# A two-helix minibinder on proteophosphoglycan, mutation by mutation

The target is proteophosphoglycan from Gammaproteobacteria; the sequence shown may be a single domain of it.

Target sequence: MKDPMSLLENLDRDSNKKPLPPVDTWHPEVCGDSEIRILSNGTWLHQGQPFKRKKLVELFARIIRLDADDKYYLVTPVEKMELHVDDVPFVAEGFQVVIDKNEQHIVFETNVGDKVVADKAHPVTVVMDGDEPQPYVVVRKNLKAKIARSVFYQLVDLATEVKVGGLNVLSINSAGVSFELGRY

Starting binder, 63 residues: EVEEILELLLKKSDSEGAFSFLIKMMIKFDRNHDGDDDKFIDFFEPVFDSLIEYLSEKLKKKQ

Modelled complex:
Amino acid sequence: MKDPMSLLENLDRDSNKKPLPPVDTWHPEVCGDSEIRILSNGTWLHQGQPFKRKKLVELFARIIRLDADDKYYLVTPVEKMELHVDDVPFVAEGFQVVIDKNEQHIVFETNVGDKVVADKAHPVTVVMDGDEPQPYVVVRKNLKAKIARSVFYQLVDLATEVKVGGLNVLSINSAGVSFELGRY
Amino acid sequence: EVEEILELLLKKSDSEGAFSFLIKMMIKFDRNHDGDDDKFIDFFEPVFDSLIEYLSEKLKKKQ
Repeated sequence: MKDPMSLLENLDRDSNKKPLPPVDTWHPEVCGDSEIRILSNGTWLHQGQPFKRKKLVELFARIIRLDADDKYYLVTPVEKMELHVDDVPFVAEGFQVVIDKNEQHIVFETNVGDKVVADKAHPVTVVMDGDEPQPYVVVRKNLKAKIARSVFYQLVDLATEVKVGGLNVLSINSAGVSFELGRY
Repeated sequence: EVEEILELLLKKSDSEGAFSFLIKMMIKFDRNHDGDDDKFIDFFEPVFDSLIEYLSEKLKKKQ
């Protein structure tokens, strides 16, 4: 029978066995177009056709950068290629709850193999689109993952409720930080 | 073997287009081959990493 903590450790080891390239230090002069599109659901297409292998997506995801022009790129030291992202480049497909030194940690898992602790550097935010919550988590500096709807409802089930001025405020604690999920 | 493939990539494209060429080749391979999924990536990942490292070193020496 698999121990949940052992499973989490294996996923963590696999997703982080190599450091990410230092893409923020590169200022390429050559700019092209990868013809890759990332749909809001996290599907990668090249010229309208989906990638077959997740490992290939994971490899290319290591060099994604969001530049000041609000465009995404696959970046190397000498060239960058535009990447067409419909919303954000990643999807948080699940999370694990880890208690370390009596403190709760929410560890998100993305569709491209990232594992990220929700904390001060990787905040959870909810943006309202009308009455529909659009939840995000920061994965790498300015790159975000959309939290899948089913995962968001699991977070809500974990949330703490506090009344503020006649409203119920739902929040989740992770790494000593409280993140507001919604009000009602 | 990684070094040999890296040299071929650099010779077959101008130095500033080598990564674009590699990406297009990997996507084409993914699309057109139904064999062992993991072996394809295990072969190309070192080439991908080595090309990035090579370009990074070349940039440092340019300064």

Every structure and every outcome below is a prediction model's reading of the interface, computed and never measured at the bench.

## Helix 2 and helix 3 against the target's Gln49 loop and hydrophobic patch

The first mutant carried S13Y + R31Q + E45K. With these mutations introduced, the predicted affinity of the binder for the target held steady, so the baseline stayed as it was. In the baseline, the side chain of Arg31, on helix 2, hydrogen-bonded to the target's backbone at His46 and Gln49 and to the Gln49 side chain, and also packed on Gln49. Gln31 kept only the bonds to the target's backbone. On helix 3, Lys45 lost Glu45's salt bridge with the target's Lys18 but still packed on Leu59. Residue 13, in a loop, had no steady contact either way. The likely inference is that these lost polar contacts were worth little, or were offset elsewhere.

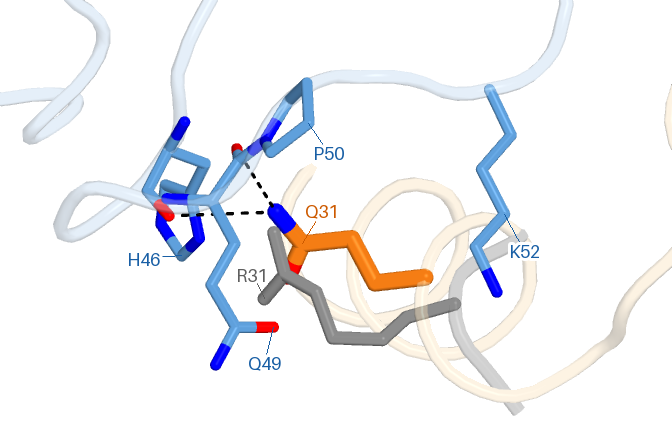
Close-up of R31Q, with the old side chain in gray, the new one in orange and the target's His46, Gln49, Pro50 and Lys52 in blue. In every panel, a dashed line is a polar contact in that particular model; the discussion ignores those that don't recur across predictions.

The next mutant paired F19Y + D34E. Its binding was predicted to go down, and neither mutation was kept. Phe19, on helix 2, had packed on the target's Ile63, Thr76, Glu79 and Met81, while its backbone hydrogen-bonded to Glu79. Tyr19 lost that hydrogen bond and the packing on Met81. In the loop after helix 2, Glu34 preserved Asp34's salt bridge with Lys52. A polar hydroxyl probably suits this largely greasy pocket less well than a plain phenyl ring.

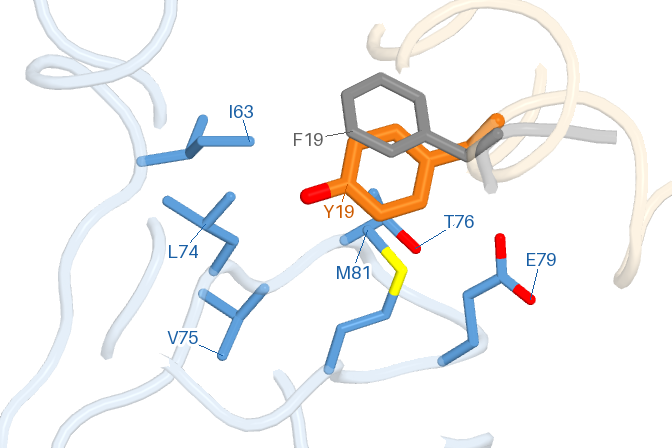
Close-up of F19Y beside the target's Ile63, Leu74, Val75, Thr76, Glu79 and Met81.

R31Q returned in a mutant with D36I + F40N. Bearing these substitutions, the binder was predicted to bind the target less strongly, and the baseline stood. Phe40, at the start of helix 3, had packed on the target's Arg53; Asn40 made only slight contact there. Residue 36, in the loop, touched nothing steadily before or after. Nearby Asp37, though unmutated, lost its salt bridge, packing and backbone hydrogen bond to Arg53. Asparagine offers much less surface than phenylalanine, which may have loosened this corner, but D36I could also have contributed.

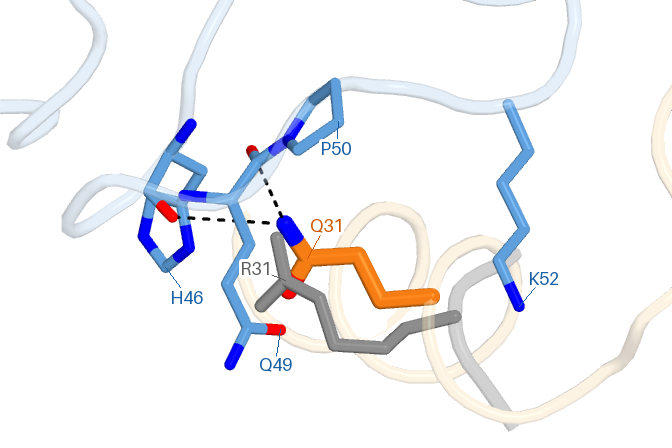
Close-up of R31Q in this second combination, with the target's His46, Gln49, Pro50 and Lys52.

The following mutant combined G17R + F48I. It was predicted to associate less readily than the baseline, which was retained. Phe48, in the middle of helix 3, had packed on the target's Leu59, Phe60 and Ile63; Ile48 reached only Leu59. Arg17, on helix 2, made no more than marginal contact with Val30 and Glu79. Phe19 also lost its contacts with Glu79 and Met81. The smaller, non-aromatic side chain at 48 plausibly left part of the hydrophobic patch uncovered.

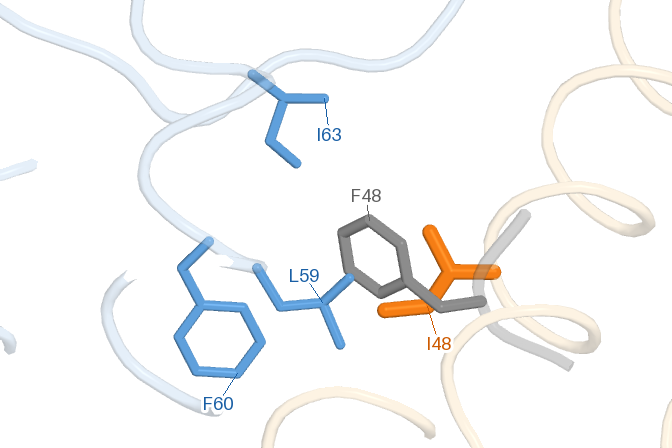
Close-up of F48I against the target's Leu59, Phe60 and Ile63.

## Asp30, Asp37 and the helix faces around them

The next mutant carried D30K + D37P. With both introduced, the predicted affinity fell sharply, and the baseline was unchanged. Asp30, on helix 2, had formed a salt bridge with the target's Arg53, hydrogen-bonded through its side chain to the backbone of Lys52 and Arg53, and packed on Lys52, Arg53 and Leu56. Asp37, in the loop, had its own salt bridge with Arg53. The model could not place either replacement with confidence, so no new contacts can be read. Putting a lysine beside Lys52 and Arg53 would be expected to cause charge repulsion.

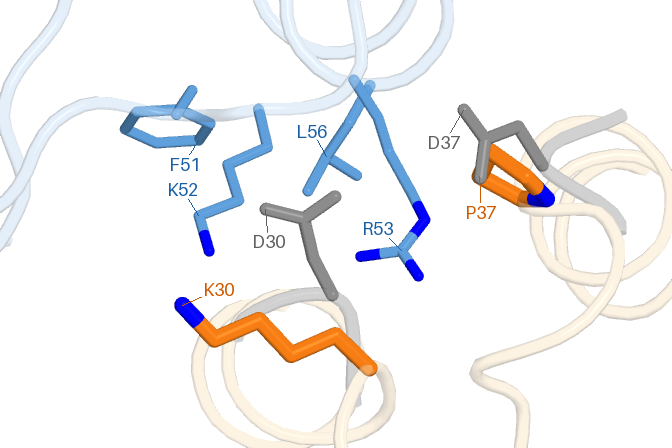
Close-up of D30K + D37P near the target's Phe51, Lys52, Arg53 and Leu56.

Another mutant brought together A18G + I23M + D49R. Binding was predicted to go down, and none of the three was carried forward. Met23, on helix 2, kept Ile23's packing on the target's Phe60 and Met81 and added Leu74. Residue 18 only grazed Glu79 in both versions. On helix 3, Asp49 had formed a salt bridge with Lys18, whereas Arg49 lay close to the target's Arg62, a pairing of like charges. That clash is the most plausible cause, though the trial did not isolate it.

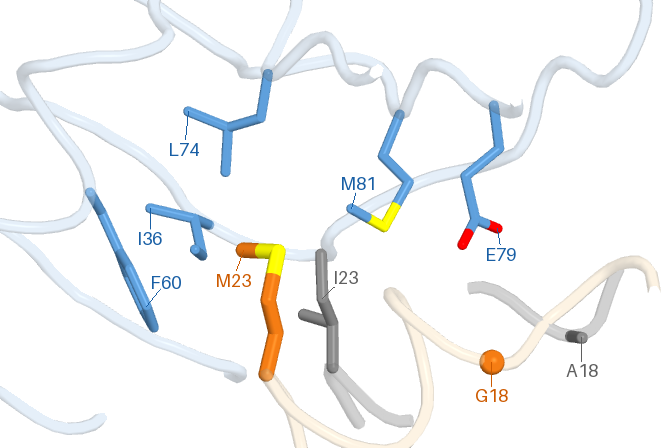
Close-up of A18G + I23M, with the target's Ile36, Phe60, Leu74, Glu79 and Met81.

Then came S20R + F48V. Bearing these substitutions, the binder was predicted to bind less strongly, and the baseline remained. Ser20, on helix 2, had offered a backbone hydrogen bond to the target's Glu79; Arg20 replaced it with a salt bridge to Glu79 and packing on Met81. Val48 kept only a slight touch on Leu59, losing Phe60 and Ile63. The new salt bridge evidently did not make up for the mutant's losses, among which the missing aromatic bulk at 48 is a likely contributor.

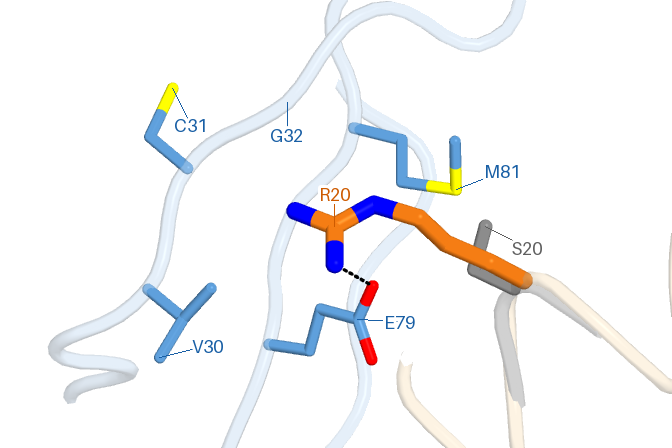
Close-up of S20R beside the target's Val30, Cys31, Gly32, Glu79 and Met81.

The mutant with D30H + D38S was predicted to associate far less readily than the baseline, which again stood. His30 still packed on the target's Lys52, Arg53 and Leu56, gained Phe51, and hydrogen-bonded to Arg53, but the salt bridge was gone. Residue 38, in the loop, barely met Lys55 in either form. Histidine cannot supply aspartate's negative charge to this basic stretch, which may explain much of the drop.

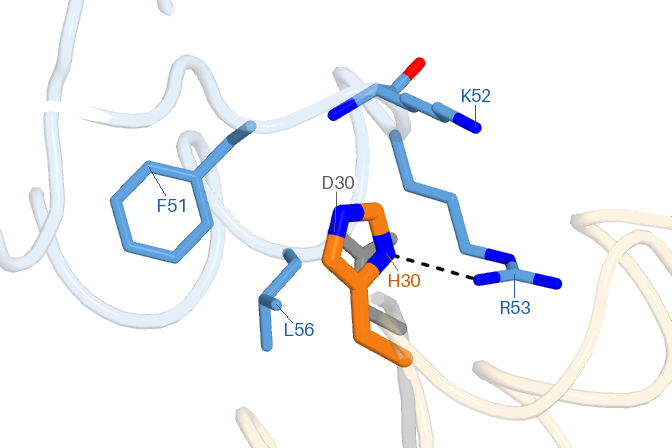
Close-up of D30H with the target's Phe51, Lys52, Arg53 and Leu56.

E16I + D37M + I41F followed. With these introduced, the predicted affinity fell by a large margin, and the baseline was kept. Met37 still packed on the target's Arg53 but lost Asp37's salt bridge and backbone hydrogen bond. On helix 3, Phe41 gave up Ile41's packing on Arg53 and gained Leu59, while holding Lys55 and Leu56. Ile16, on helix 2, made only light contacts. Losing the acidic group opposite Arg53 is a reasonable partial explanation, but the three effects cannot be separated.

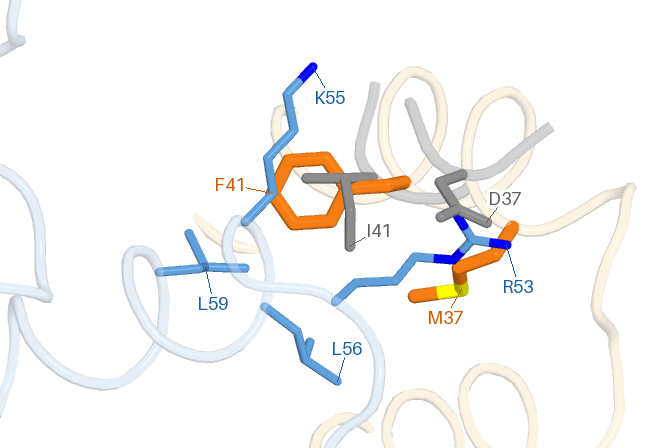
Close-up of D37M + I41F against the target's Arg53, Lys55, Leu56 and Leu59.

## The loop between the helices, facing Lys52 and Arg53

The next mutant carried R31Q + H33D + D49Y. Its binding was predicted to go up, and all three mutations became part of the baseline. His33, in the loop, had made only a backbone hydrogen bond to the target's Arg53; Asp33 formed a salt bridge with Arg53, packed on it, and made a backbone hydrogen bond to Lys52. Asp37 gave up its own salt bridge but kept its backbone bond to Arg53. Tyr49 exchanged the salt bridge with Lys18 for packing on Leu59 and a hydrogen bond to Arg62. Gln31 still hydrogen-bonded to the backbone of Gln49. An acid facing Arg53 and an aromatic ring on Leu59 both make chemical sense, but the gain belongs to the set.

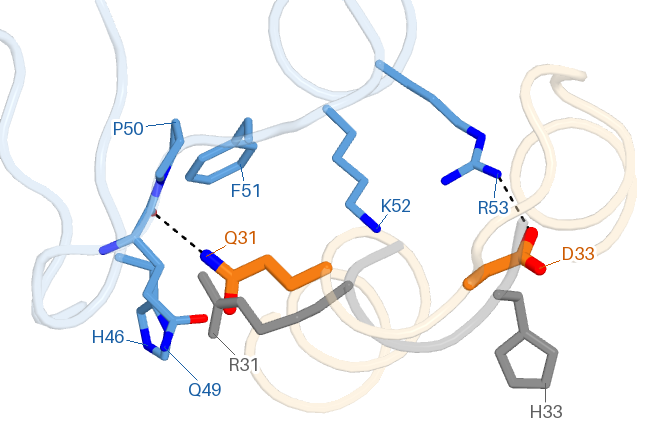
Close-up of R31Q + H33D with the target's His46, Gln49, Pro50, Phe51, Lys52 and Arg53.

On this new baseline, N32D + D37L was tried. Bearing these substitutions, the binder was predicted to bind less strongly, and both were dropped. Leu37 kept the backbone hydrogen bond to the target's Arg53 and even packed on it. Residue 32, at the end of helix 2, had no steady contact in either form. Asp33 lost its packing on Arg53, and Asp38 its packing on Lys55. These modest shifts do not clearly explain the result.

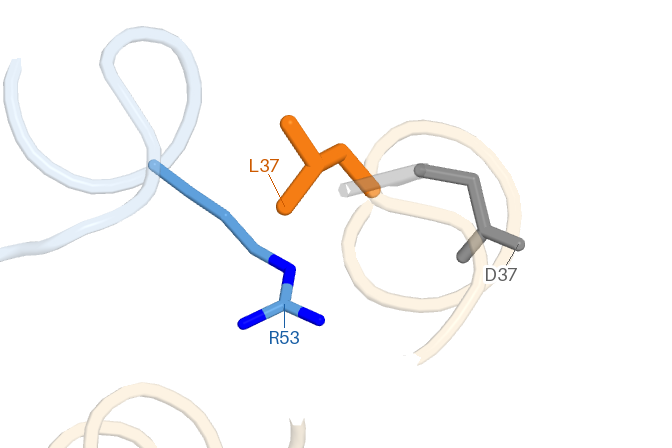
Close-up of D37L beside the target's Arg53.

## From the end of helix 3 back to the core of helix 2

The next mutant joined S56E + L59V, both near the end of helix 3. It was predicted to associate more readily than the baseline and replaced it. Ser56 had packed only on the target's Pro77; Glu56 kept that contact, packed on Trp26 and hydrogen-bonded to it. Val59 held on to Leu59's packing on Pro77. The longer, polar glutamate probably helped by reaching Trp26, though L59V was not tested apart from it.

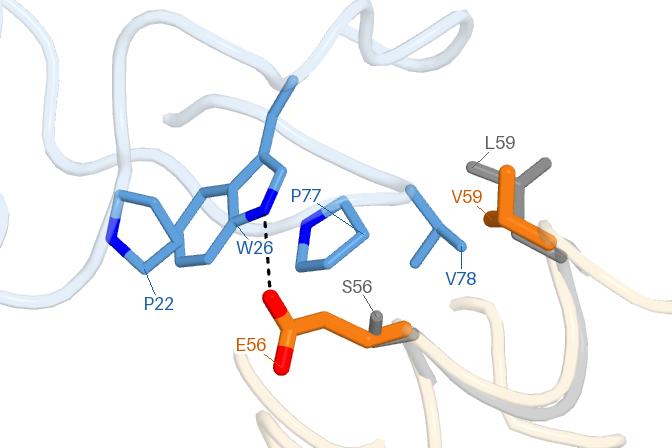
Close-up of S56E + L59V with the target's Pro22, Trp26, Pro77 and Val78.

D30N + Q31H came next. With these introduced, the predicted affinity fell, and the baseline held. Asn30 still packed on the target's Lys52, Arg53 and Leu56 and hydrogen-bonded to the backbone of Arg53, but lost the salt bridge and the bond to the Lys52 backbone. His31 packed on Gln49 without Gln31's hydrogen bond to its backbone. Asparagine is nearly aspartate's size but uncharged, so the missing charge is a likely factor.

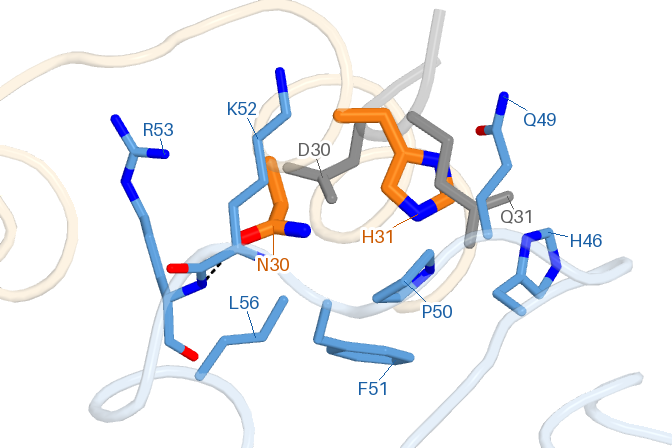
Close-up of D30N + Q31H near the target's His46, Gln49, Pro50, Phe51, Lys52, Arg53 and Leu56.

A further mutant held E45Y + F48M. Binding was predicted to go down, and neither was adopted. Tyr45 packed on the target's Leu59, just as Glu45 had. Met48 kept Leu59 and Ile63 but lost Phe60. Asp42, also on helix 3, lost its salt bridge with Lys55. Methionine is greasy but not aromatic, and that may be why it fell short of phenylalanine here.

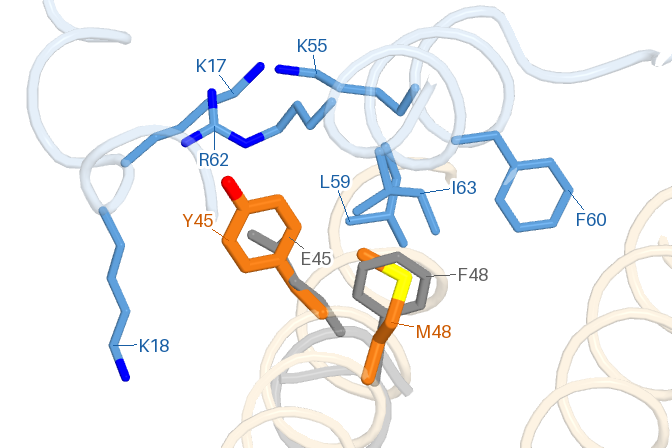
Close-up of E45Y + F48M with the target's Lys17, Lys18, Lys55, Leu59, Phe60, Arg62 and Ile63.

The last mutant carried I27K + E56H. Bearing these substitutions, the binder was predicted to bind far less strongly, and the baseline was left intact. Ile27, in the middle of helix 2, had packed on the target's Ile36, His46, Phe51 and Phe60. Lys27 kept His46 and Phe51, lost the other two, and hydrogen-bonded to His46 and the backbone of Ser34. His56 kept the hydrogen bond to Trp26 but not the packing on Trp26 and Pro77. A charged side chain in a greasy pocket is a probable main cost.

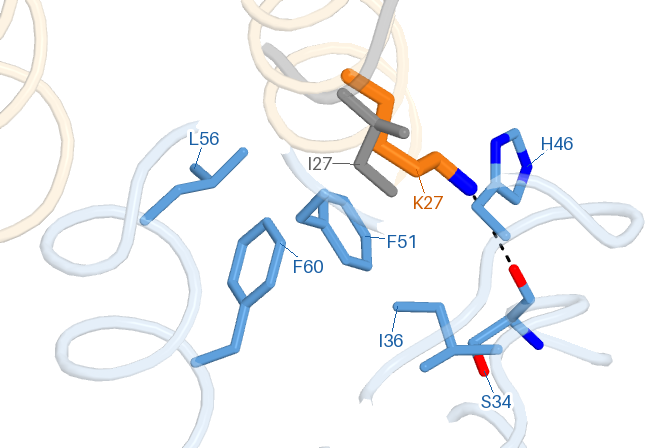
Close-up of I27K with the target's Ser34, Ile36, His46, Phe51, Leu56 and Phe60.

The best design overall was therefore the starting binder with R31Q + H33D + D49Y + S56E + L59V, predicted to bind more strongly than the start.

Final binder: EVEEILELLLKKSDSEGAFSFLIKMMIKFDQNDDGDDDKFIDFFEPVFYSLIEYLEEKVKKKQ

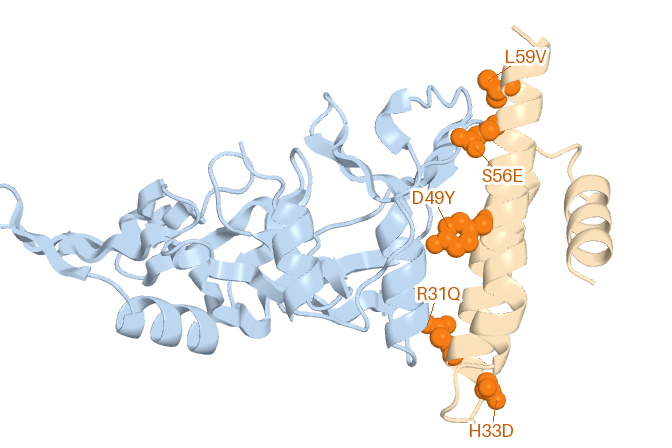
The whole final complex, with the target in pale blue, the binder in pale orange and the side chains that differ from the start as orange spheres.

## What this target wants from a binder

The predictions favor a greasy core flanked by acid. On helix 2, Phe19 and Ile27 cover hydrophobic target surface, and the mutants with tyrosine at 19 or lysine at 27 both lost ground. On helix 3, phenylalanine is the choice at 48: isoleucine, valine and methionine each appeared in a weaker mutant, always alongside another mutation.

Facing the target's Lys52 and Arg53, the predictions favor aspartate at 30. Lysine, histidine and asparagine all came with losses, the first two large. Aspartate at 33 belongs to a successful set, and aspartate at 37 is best left alone, since proline, methionine and leucine all appeared in weaker mutants, although the contacts do not fully say why.

Tyrosine at 49 and glutamate at 56 are promising for reaching Leu59 and Arg62, and Trp26, respectively, but each arrived with partners. Glutamine at 31 looks tolerated rather than proven helpful. What to avoid is clearer: positive charge near Lys52, Arg53 or Arg62, charge buried in the pocket around Ile36 and Phe60, and a trimmed side chain at 48.